A tyrosine on one strand of deoxyuridine 5'-triphosphate nucleotidohydrolase marks this target site, with isoleucines and a strand's exposed backbone nearby. The binder is a nanobody, numbered sequentially along its chain. All structures and outcomes here are model predictions, untested by experiment.

Target: MSSALSAGYDLSSAVETKVPARGKALVATDLSIAIPEGTYVHIAPHSEITLKHSIDVGAGVIDADYRGPIGVILFNHSNADFEVKVGDRIAQLIIERIVALEVEEVADLDSTARGEGGFGSTGV

Starting binder: QVQLQESGGGLVQAGGSLRLSCAASGTGFRILHSGWYRQAPGKERELVAGIIRGVVEIYADSVKGRFTISRDNAKNTVYLQMNSLKPEDTAVYYCAVLTQDLYDPDDEYEYWGQGTQVTVSS

Structure prediction before any mutation:
Amino acid sequence: MSSALSAGYDLSSAVETKVPARGKALVATDLSIAIPEGTYVHIAPHSEITLKHSIDVGAGVIDADYRGPIGVILFNHSNADFEVKVGDRIAQLIIERIVALEVEEVADLDSTARGEGGFGSTGV
Amino acid sequence: QVQLQESGGGLVQAGGSLRLSCAASGTGFRILHSGWYRQAPGKERELVAGIIRGVVEIYADSVKGRFTISRDNAKNTVYLQMNSLKPEDTAVYYCAVLTQDLYDPDDEYEYWGQGTQVTVSS
Repeated sequence: MSSALSAGYDLSSAVETKVPARGKALVATDLSIAIPEGTYVHIAPHSEITLKHSIDVGAGVIDADYRGPIGVILFNHSNADFEVKVGDRIAQLIIERIVALEVEEVADLDSTARGEGGFGSTGV
Repeated sequence: QVQLQESGGGLVQAGGSLRLSCAASGTGFRILHSGWYRQAPGKERELVAGIIRGVVEIYADSVKGRFTISRDNAKNTVYLQMNSLKPEDTAVYYCAVLTQDLYDPDDEYEYWGQGTQVTVSS
């Protein structure tokens, strides 16, 4: 599946660090994000490190209106330390919109404010 | 084919401002992501600011609060407003876009501008 069909945006490490065998580490990206209302973002695995090194990403949802830094938690499921170099792609951002389709009548959640389309849920 | 033309670079004193522009020309595509990167002498190219899927803005922490990325859809142009410039902002700035072909959505292409020099004197 090409990246055009996914919302993913690659995140790279800003630091050289180590994820201990069977352990975890928070890896800085030195990036900050601004997320508009009706949208949220989650951090998802990057297939390269998942397949090659048994590294998982602590999935996190970043709520709408968040304005702040992005860090990535890596879990190492192997018995060998995993070295992270500056510039290594360690995760991807997935951008999602919430659309309330079913009861859509939705609820009118605010049929007046939007016309067509959906909007995000707070507190996810 | 997409071509990117950057403009707006130059020499400016510390504390000053510049606005970079990147105009995209061509047909048959939509822009998925757009952004500005920079490369200082002896350093690797780094992301400065980006717009992901046209809606989510990201910024390098080193420029947060000083730089603002924006776009004008009618002109297919992305801008970088750079305020409170510092000598460490000196670099060649590159515009980059990731496009999707309108006729074959599986085809994505990455395009880069030729770069524009920004020099901040102390």

The binder's CDR2 loop initially rests on target Tyr9, Ile33 and Ile95 and makes backbone hydrogen bonds with target Ser32 and Ala34. Each step swaps binder residues in the reference, the best design so far.

The first step pairs leucine 32 to phenylalanine with isoleucine 58 to proline, and the prediction is that binding is sharply down, with no reliable pose. Binder Leu32 only grazes the target, whereas Ile58 lies against target Tyr9 and Ile33. Proline probably loses that contact and distorts the neighbouring backbone bonds.

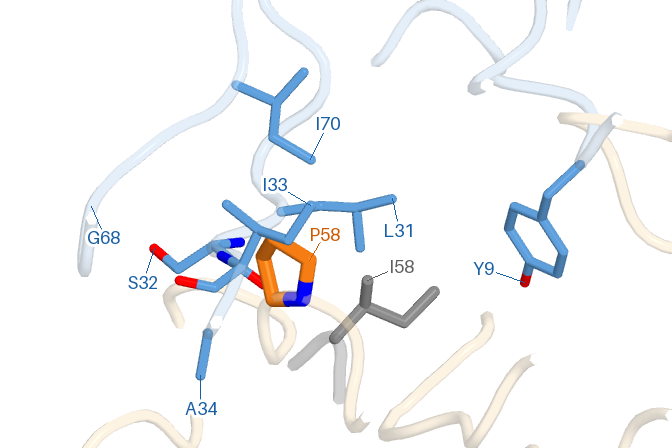
Isoleucine 58 to proline, overlaid on the earlier pose near target Tyr9 and Ile33, with the old side chain gray, the new orange and target residues blue. In every panel, a dashed line is a polar contact in that particular model; the text follows the consensus of the predictions, so the two can differ.

With isoleucine 52 to valine, arginine 53 to tyrosine, isoleucine 58 to valine and proline 105 to phenylalanine, the complex is predicted to bind less tightly than the reference. The pose is uncertain. Both isoleucines touch target Tyr9, so shortening them may loosen the fit, though no swap is isolated.

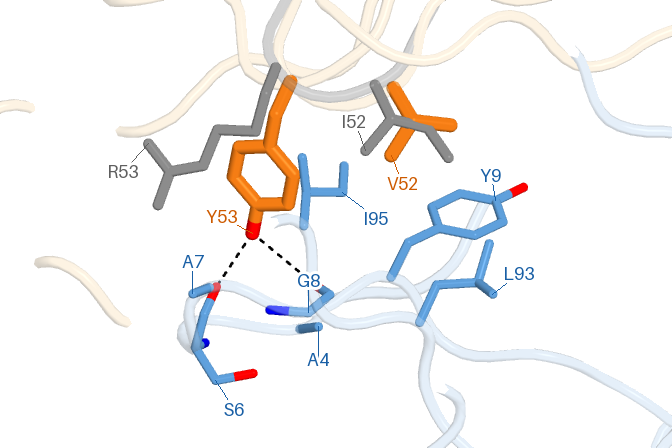
Arginine 53 to tyrosine and isoleucine 52 to valine, near target Tyr9 and Ile95.

The binder bearing glutamate 57 to glutamine and tyrosine 59 to phenylalanine is expected to engage the target about as tightly as the reference does. These positions keep their bonds to target Ala34 and Ser32, respectively, which use backbone atoms and need neither the charge nor the hydroxyl.

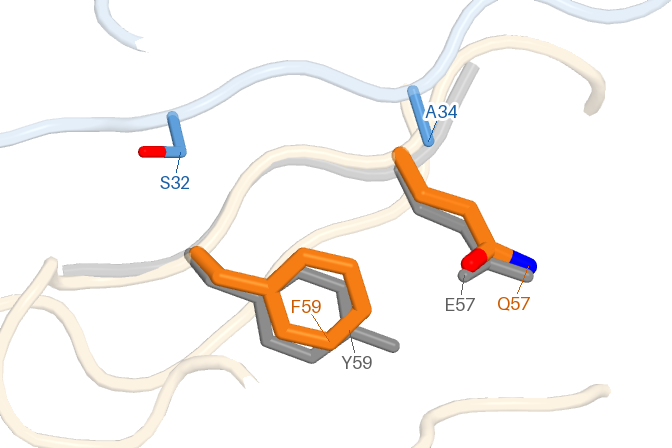
Tyrosine 59 to phenylalanine and glutamate 57 to glutamine, with target Ser32 and Ala34.

For valine 55 to leucine with tyrosine 59 to threonine, predicted binding strength grows. The longer Leu55 settles against target Arg97, which valine only brushes. Thr59 keeps the backbone bond, and binder Lys64 gains a hydrogen bond to target Ser32. Either swap could be responsible, and both enter the reference.

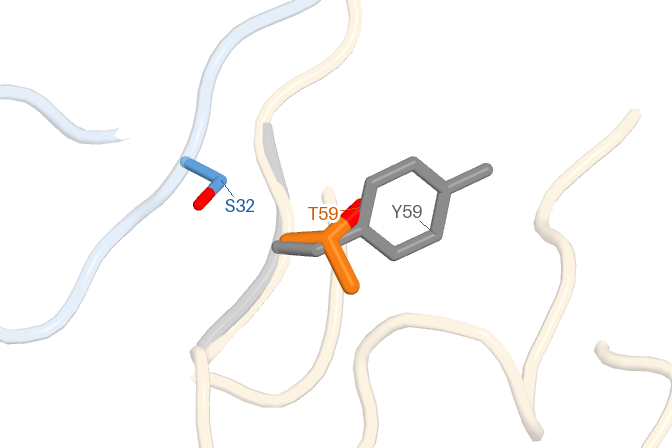
Tyrosine 59 to threonine, beside target Ser32.

If you change valine 56 to alanine, predicted binding stays put. Alanine keeps target Ile33 but loses Val41 and Ile95. Binder Leu55 picks up Ile95, perhaps compensating. The reference retains valine.

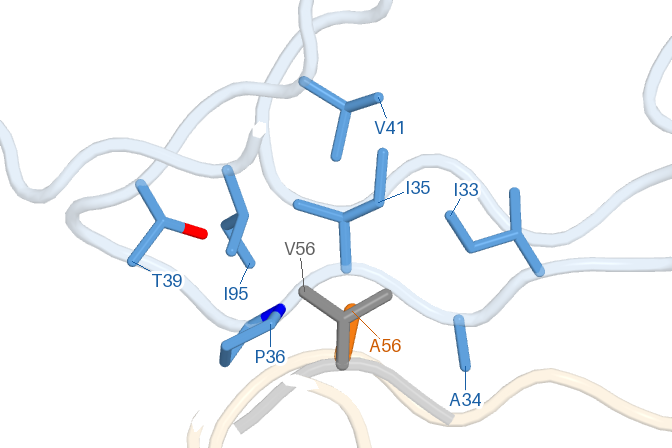
Valine 56 to alanine, near target Ile33, Val41 and Ile95.

For arginine 53 to alanine, the computed call is that binding is flat. Both residues touch target Ile95, suggesting that arginine's charged tip adds little here. Arginine stays.

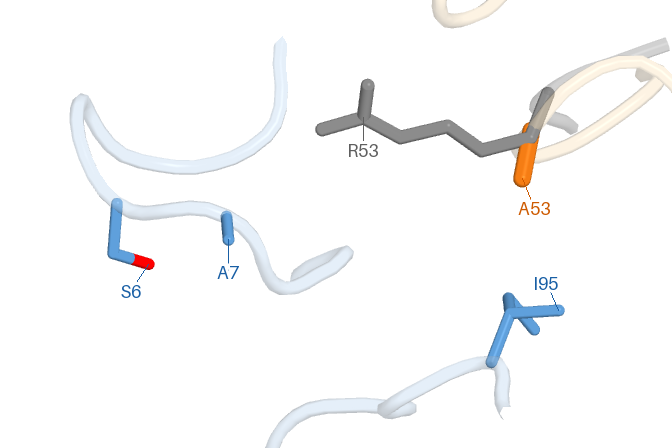
Arginine 53 to alanine, near target Ser6, Ala7 and Ile95.

The complex with threonine 59 to isoleucine is modelled to bind about as tightly as the reference. Isoleucine preserves the backbone bond and adds side-chain contact with target Ser32, to no evident benefit. Threonine stays.

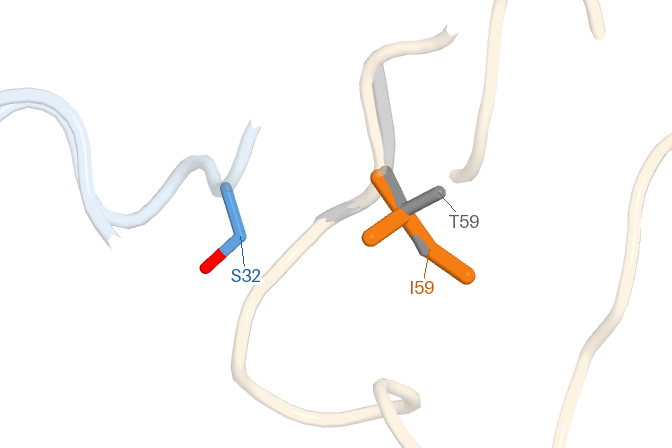
Threonine 59 to isoleucine, beside target Ser32.

A binder carrying isoleucine 58 to leucine and threonine 59 to tyrosine is predicted to hold the target about as firmly as the reference does. Leu58 reaches target Leu93 as well as Tyr9 and Ile33, but binder Lys64 loses its hydrogen bond to target Ser32. The pair is not kept.

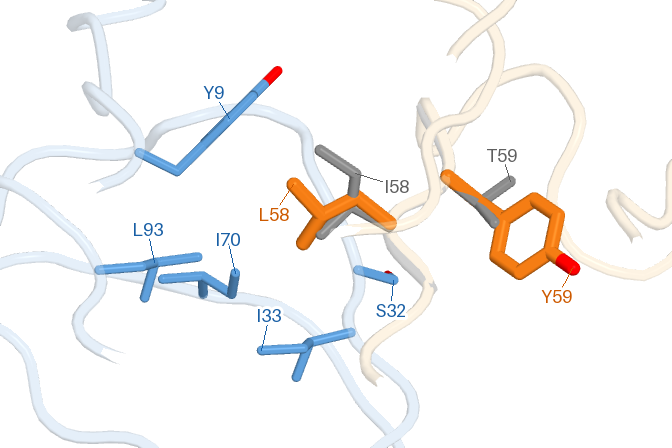
Isoleucine 58 to leucine and threonine 59 to tyrosine, near target Tyr9, Ser32 and Leu93.

For isoleucine 58 to leucine alone, computed binding strength grows. The pose shifts and leucine again reaches target Leu93; branching farther from the backbone seems to suit this hydrophobic patch. Tyr59 apparently cancels that gain in the previous step, perhaps by costing Lys64 its bond. Leu58 joins the reference.

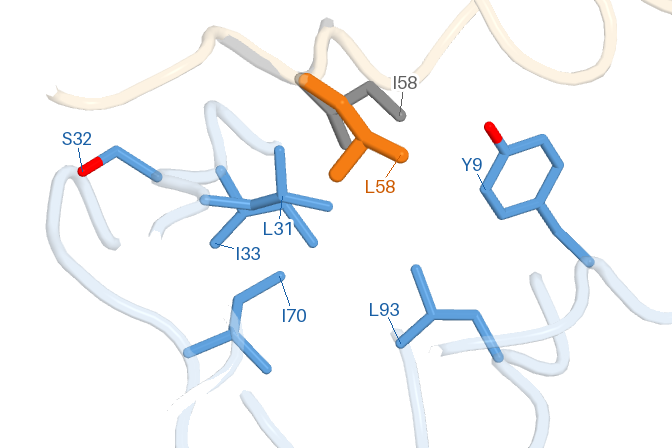
Isoleucine 58 to leucine, among target Tyr9, Ile33 and Leu93.

If you combine isoleucine 52 to threonine, glutamate 57 to lysine, leucine 58 to lysine and threonine 59 to phenylalanine, predicted binding drops steeply. No dependable pose emerges. A likely cause is placing a hydroxyl at 52 and a charge at 58, where hydrocarbon had covered target Tyr9.

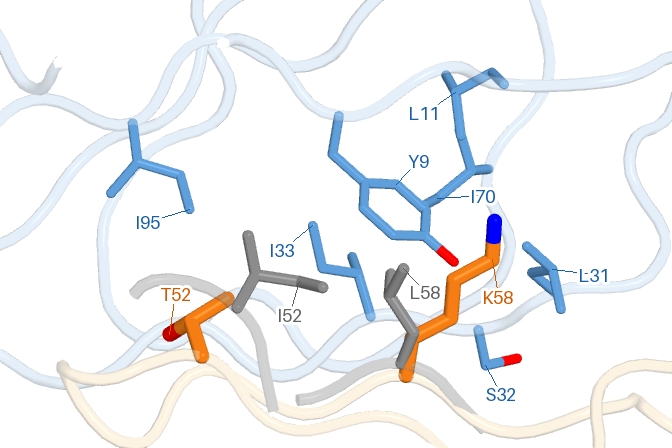
Leucine 58 to lysine and isoleucine 52 to threonine, overlaid on the earlier pose near target Tyr9, Ile33 and Ile95.

The prediction for arginine 53 to leucine is that binding is level. The pose shifts, and leucine trades the hydrogen bond arginine now makes to target Ser6 for contact with Leu5 and Ala7, while keeping Ile95. The exchange appears even, and the reference stands.

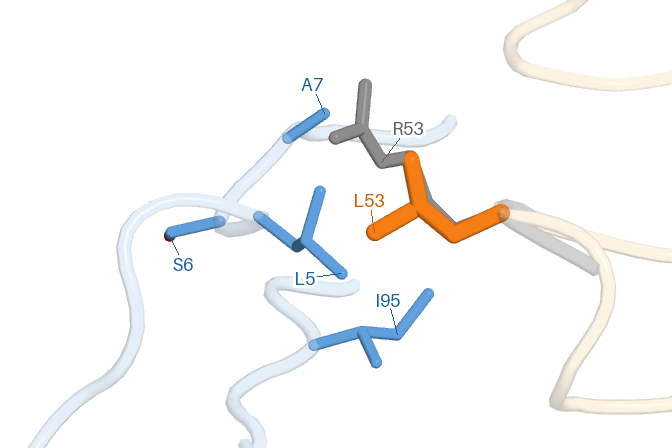
Arginine 53 to leucine, near target Leu5, Ser6, Ala7 and Ile95.

With isoleucine 52 to leucine, leucine 55 to methionine, valine 56 to tyrosine and threonine 59 to proline, the complex is expected to bind far less tightly, and its pose is unresolved. Proline lacks the amide hydrogen for pairing with target Ser32, and tyrosine may crowd valine's place by target Ile33 and Ile95.

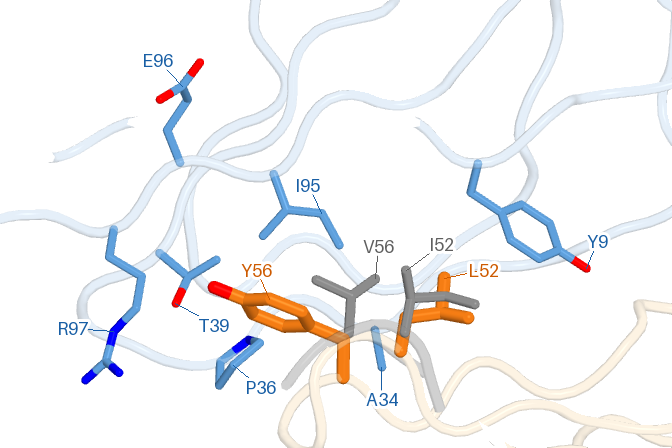
Valine 56 to tyrosine and isoleucine 52 to leucine, overlaid on the earlier pose near target Tyr9, Pro36 and Ile95.

The binder bearing leucine 55 to isoleucine and leucine 58 to aspartate is predicted to engage the target much more weakly, without a trustworthy pose. The swap at 55, beside target Pro36 and Arg97, is conservative. Aspartate is the stronger suspect, since burying its charge among target Tyr9, Ile33 and Leu93 should be costly.

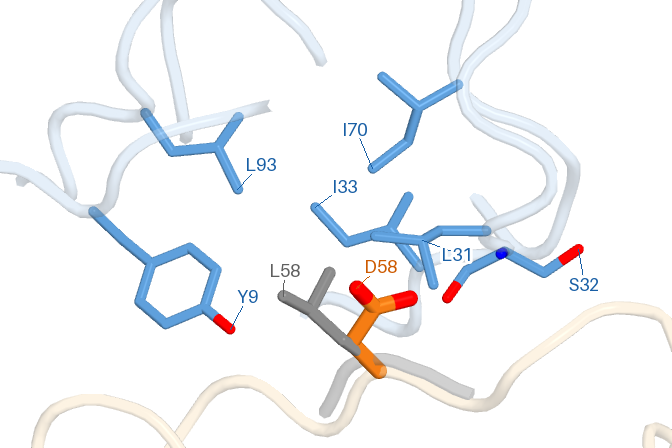
Leucine 58 to aspartate, overlaid on the earlier pose near target Tyr9, Ile33 and Leu93.

For histidine 33 to valine, leucine 55 to phenylalanine, glutamate 57 to arginine and leucine 58 to threonine together, modelled binding strength shrinks greatly. The model cannot place the binder with confidence. Small, polar Thr58 may underfill the hydrophobic patch, while Phe55 may be too bulky beside target Pro36.

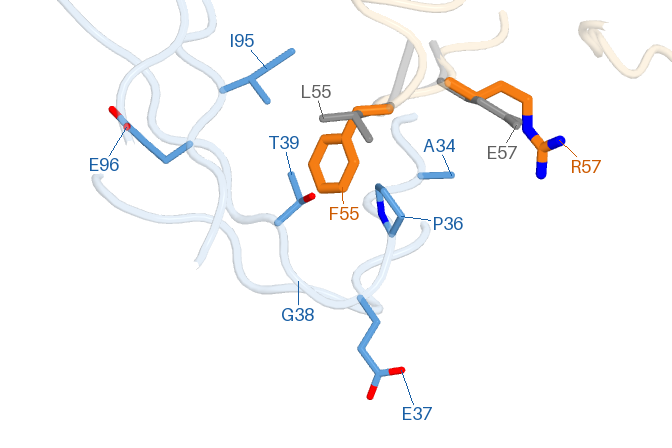
Leucine 55 to phenylalanine and glutamate 57 to arginine, overlaid on the earlier pose near target Ala34, Pro36 and Glu37.

If you make histidine 33 to arginine, arginine 53 to leucine, leucine 55 to valine and tyrosine 109 to glutamate, predicted binding goes up. In a shifted pose, binder Arg33 lies against target Tyr9, which histidine only skims, and hydrogen-bonds to the backbone of target Gly8. Leu53 spans target Leu5, Ser6, Ala7, Ile95 and Arg97, bonding to the last through its backbone. Val55 keeps target Pro36 and Arg97, and Glu109 makes no lasting contact. Binder Arg30, Leu47 and Val56 also gain target Leu5, Tyr9 and Thr39, respectively. Leu53 alone was neutral, so the gain presumably needs at least one companion swap. All four enter the reference.

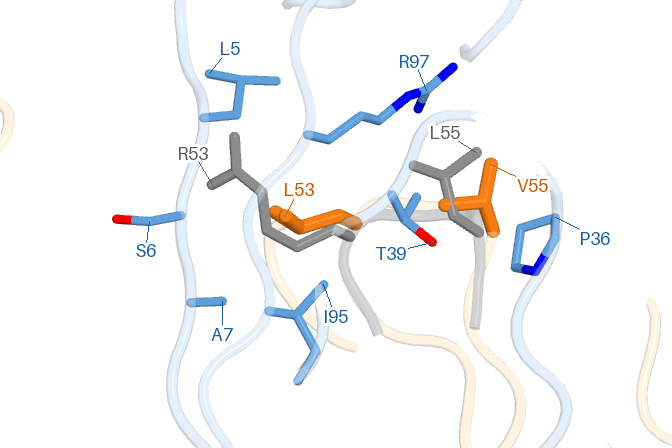
Arginine 53 to leucine and leucine 55 to valine, with the old binder overlaid on the new pose near target Leu5, Pro36, Ile95 and Arg97.

For arginine 33 to leucine, leucine 53 to valine, valine 56 to methionine and leucine 58 to tryptophan, the computed call is that binding is far down. No pose is reliable. Leucine cannot reproduce arginine's bond to target Gly8, and tryptophan may overfill the space beside target Tyr9 and Ile33.

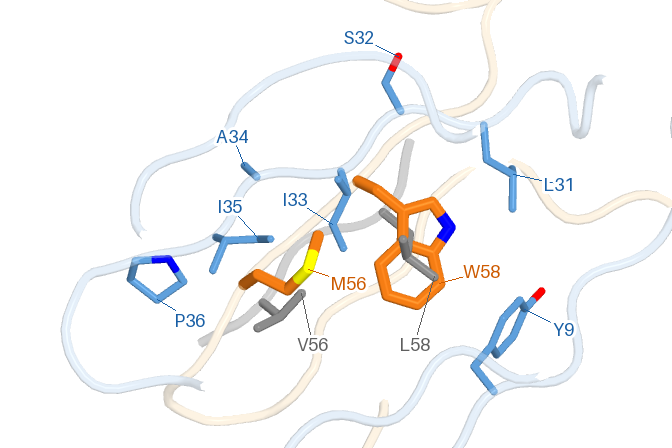
Leucine 58 to tryptophan and valine 56 to methionine, overlaid on the earlier pose near target Tyr9, Ile33 and Pro36.

With glycine 26 to serine, arginine 33 to proline, leucine 53 to tryptophan and leucine 58 to valine, the complex is predicted to bind less tightly than the reference. The pose moves, and Trp53 lodges among target Tyr9, Val41, Leu93, Ile94 and Ile95. Binder Ser26 and Pro33 make no stable contact, Val58 only grazes the target, and Arg30, Leu47 and Ile52 each lose a contact. Binder Gln100 gains a backbone bond with target Asp10, and Asp101 a salt bridge with target Arg89, though it also nears the like-charged Asp10. These gains apparently do not cover the losses.

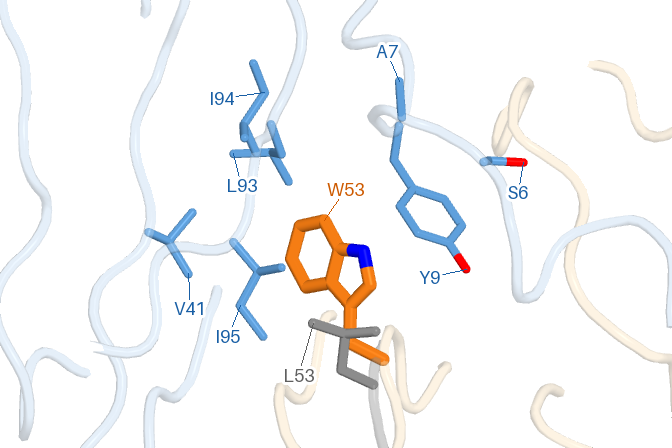
Leucine 53 to tryptophan, among target Tyr9, Val41, Leu93 and Ile95.

The best design carries Arg33, Leu53, Leu58, Thr59 and Glu109. It is predicted to bind far better than the start, with moderate confidence in its interface.

Final binder: QVQLQESGGGLVQAGGSLRLSCAASGTGFRILRSGWYRQAPGKERELVAGIILGVVELTADSVKGRFTISRDNAKNTVYLQMNSLKPEDTAVYYCAVLTQDLYDPDDEEEYWGQGTQVTVSS

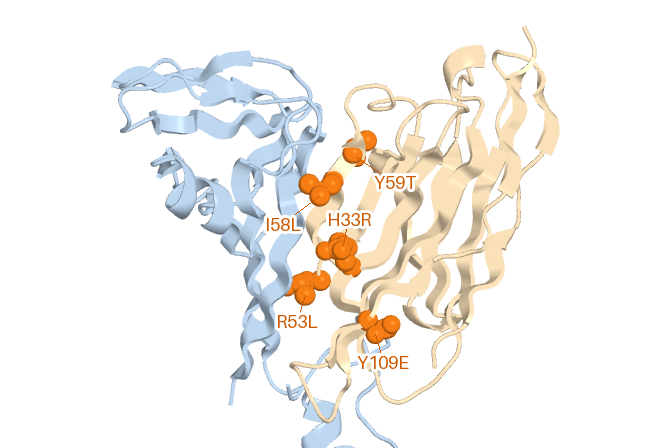
The final complex, with the target pale blue, the binder pale orange and side chains that differ from the start as orange spheres.

The predictions favor covering target Tyr9, Ile33, Leu93 and Ile95 with medium-sized aliphatic side chains: isoleucine at binder position 52 and, on the clearest evidence, leucine at 58. They favor Arg33 reaching target Gly8 and Tyr9 together with Leu53 and Val55, although these are supported only as a group. Position 56 accepts valine or alanine. Positions 57 and 59 should preserve backbone pairing with target Ala34 and Ser32, with threonine or isoleucine at 59 preferred over tyrosine, and framework Asp61 and Lys64 also bonding to Ser32. The predictions disfavor proline at 58 or 59, and charged, small or very bulky residues at 58, though each of those warnings comes from a step with several swaps.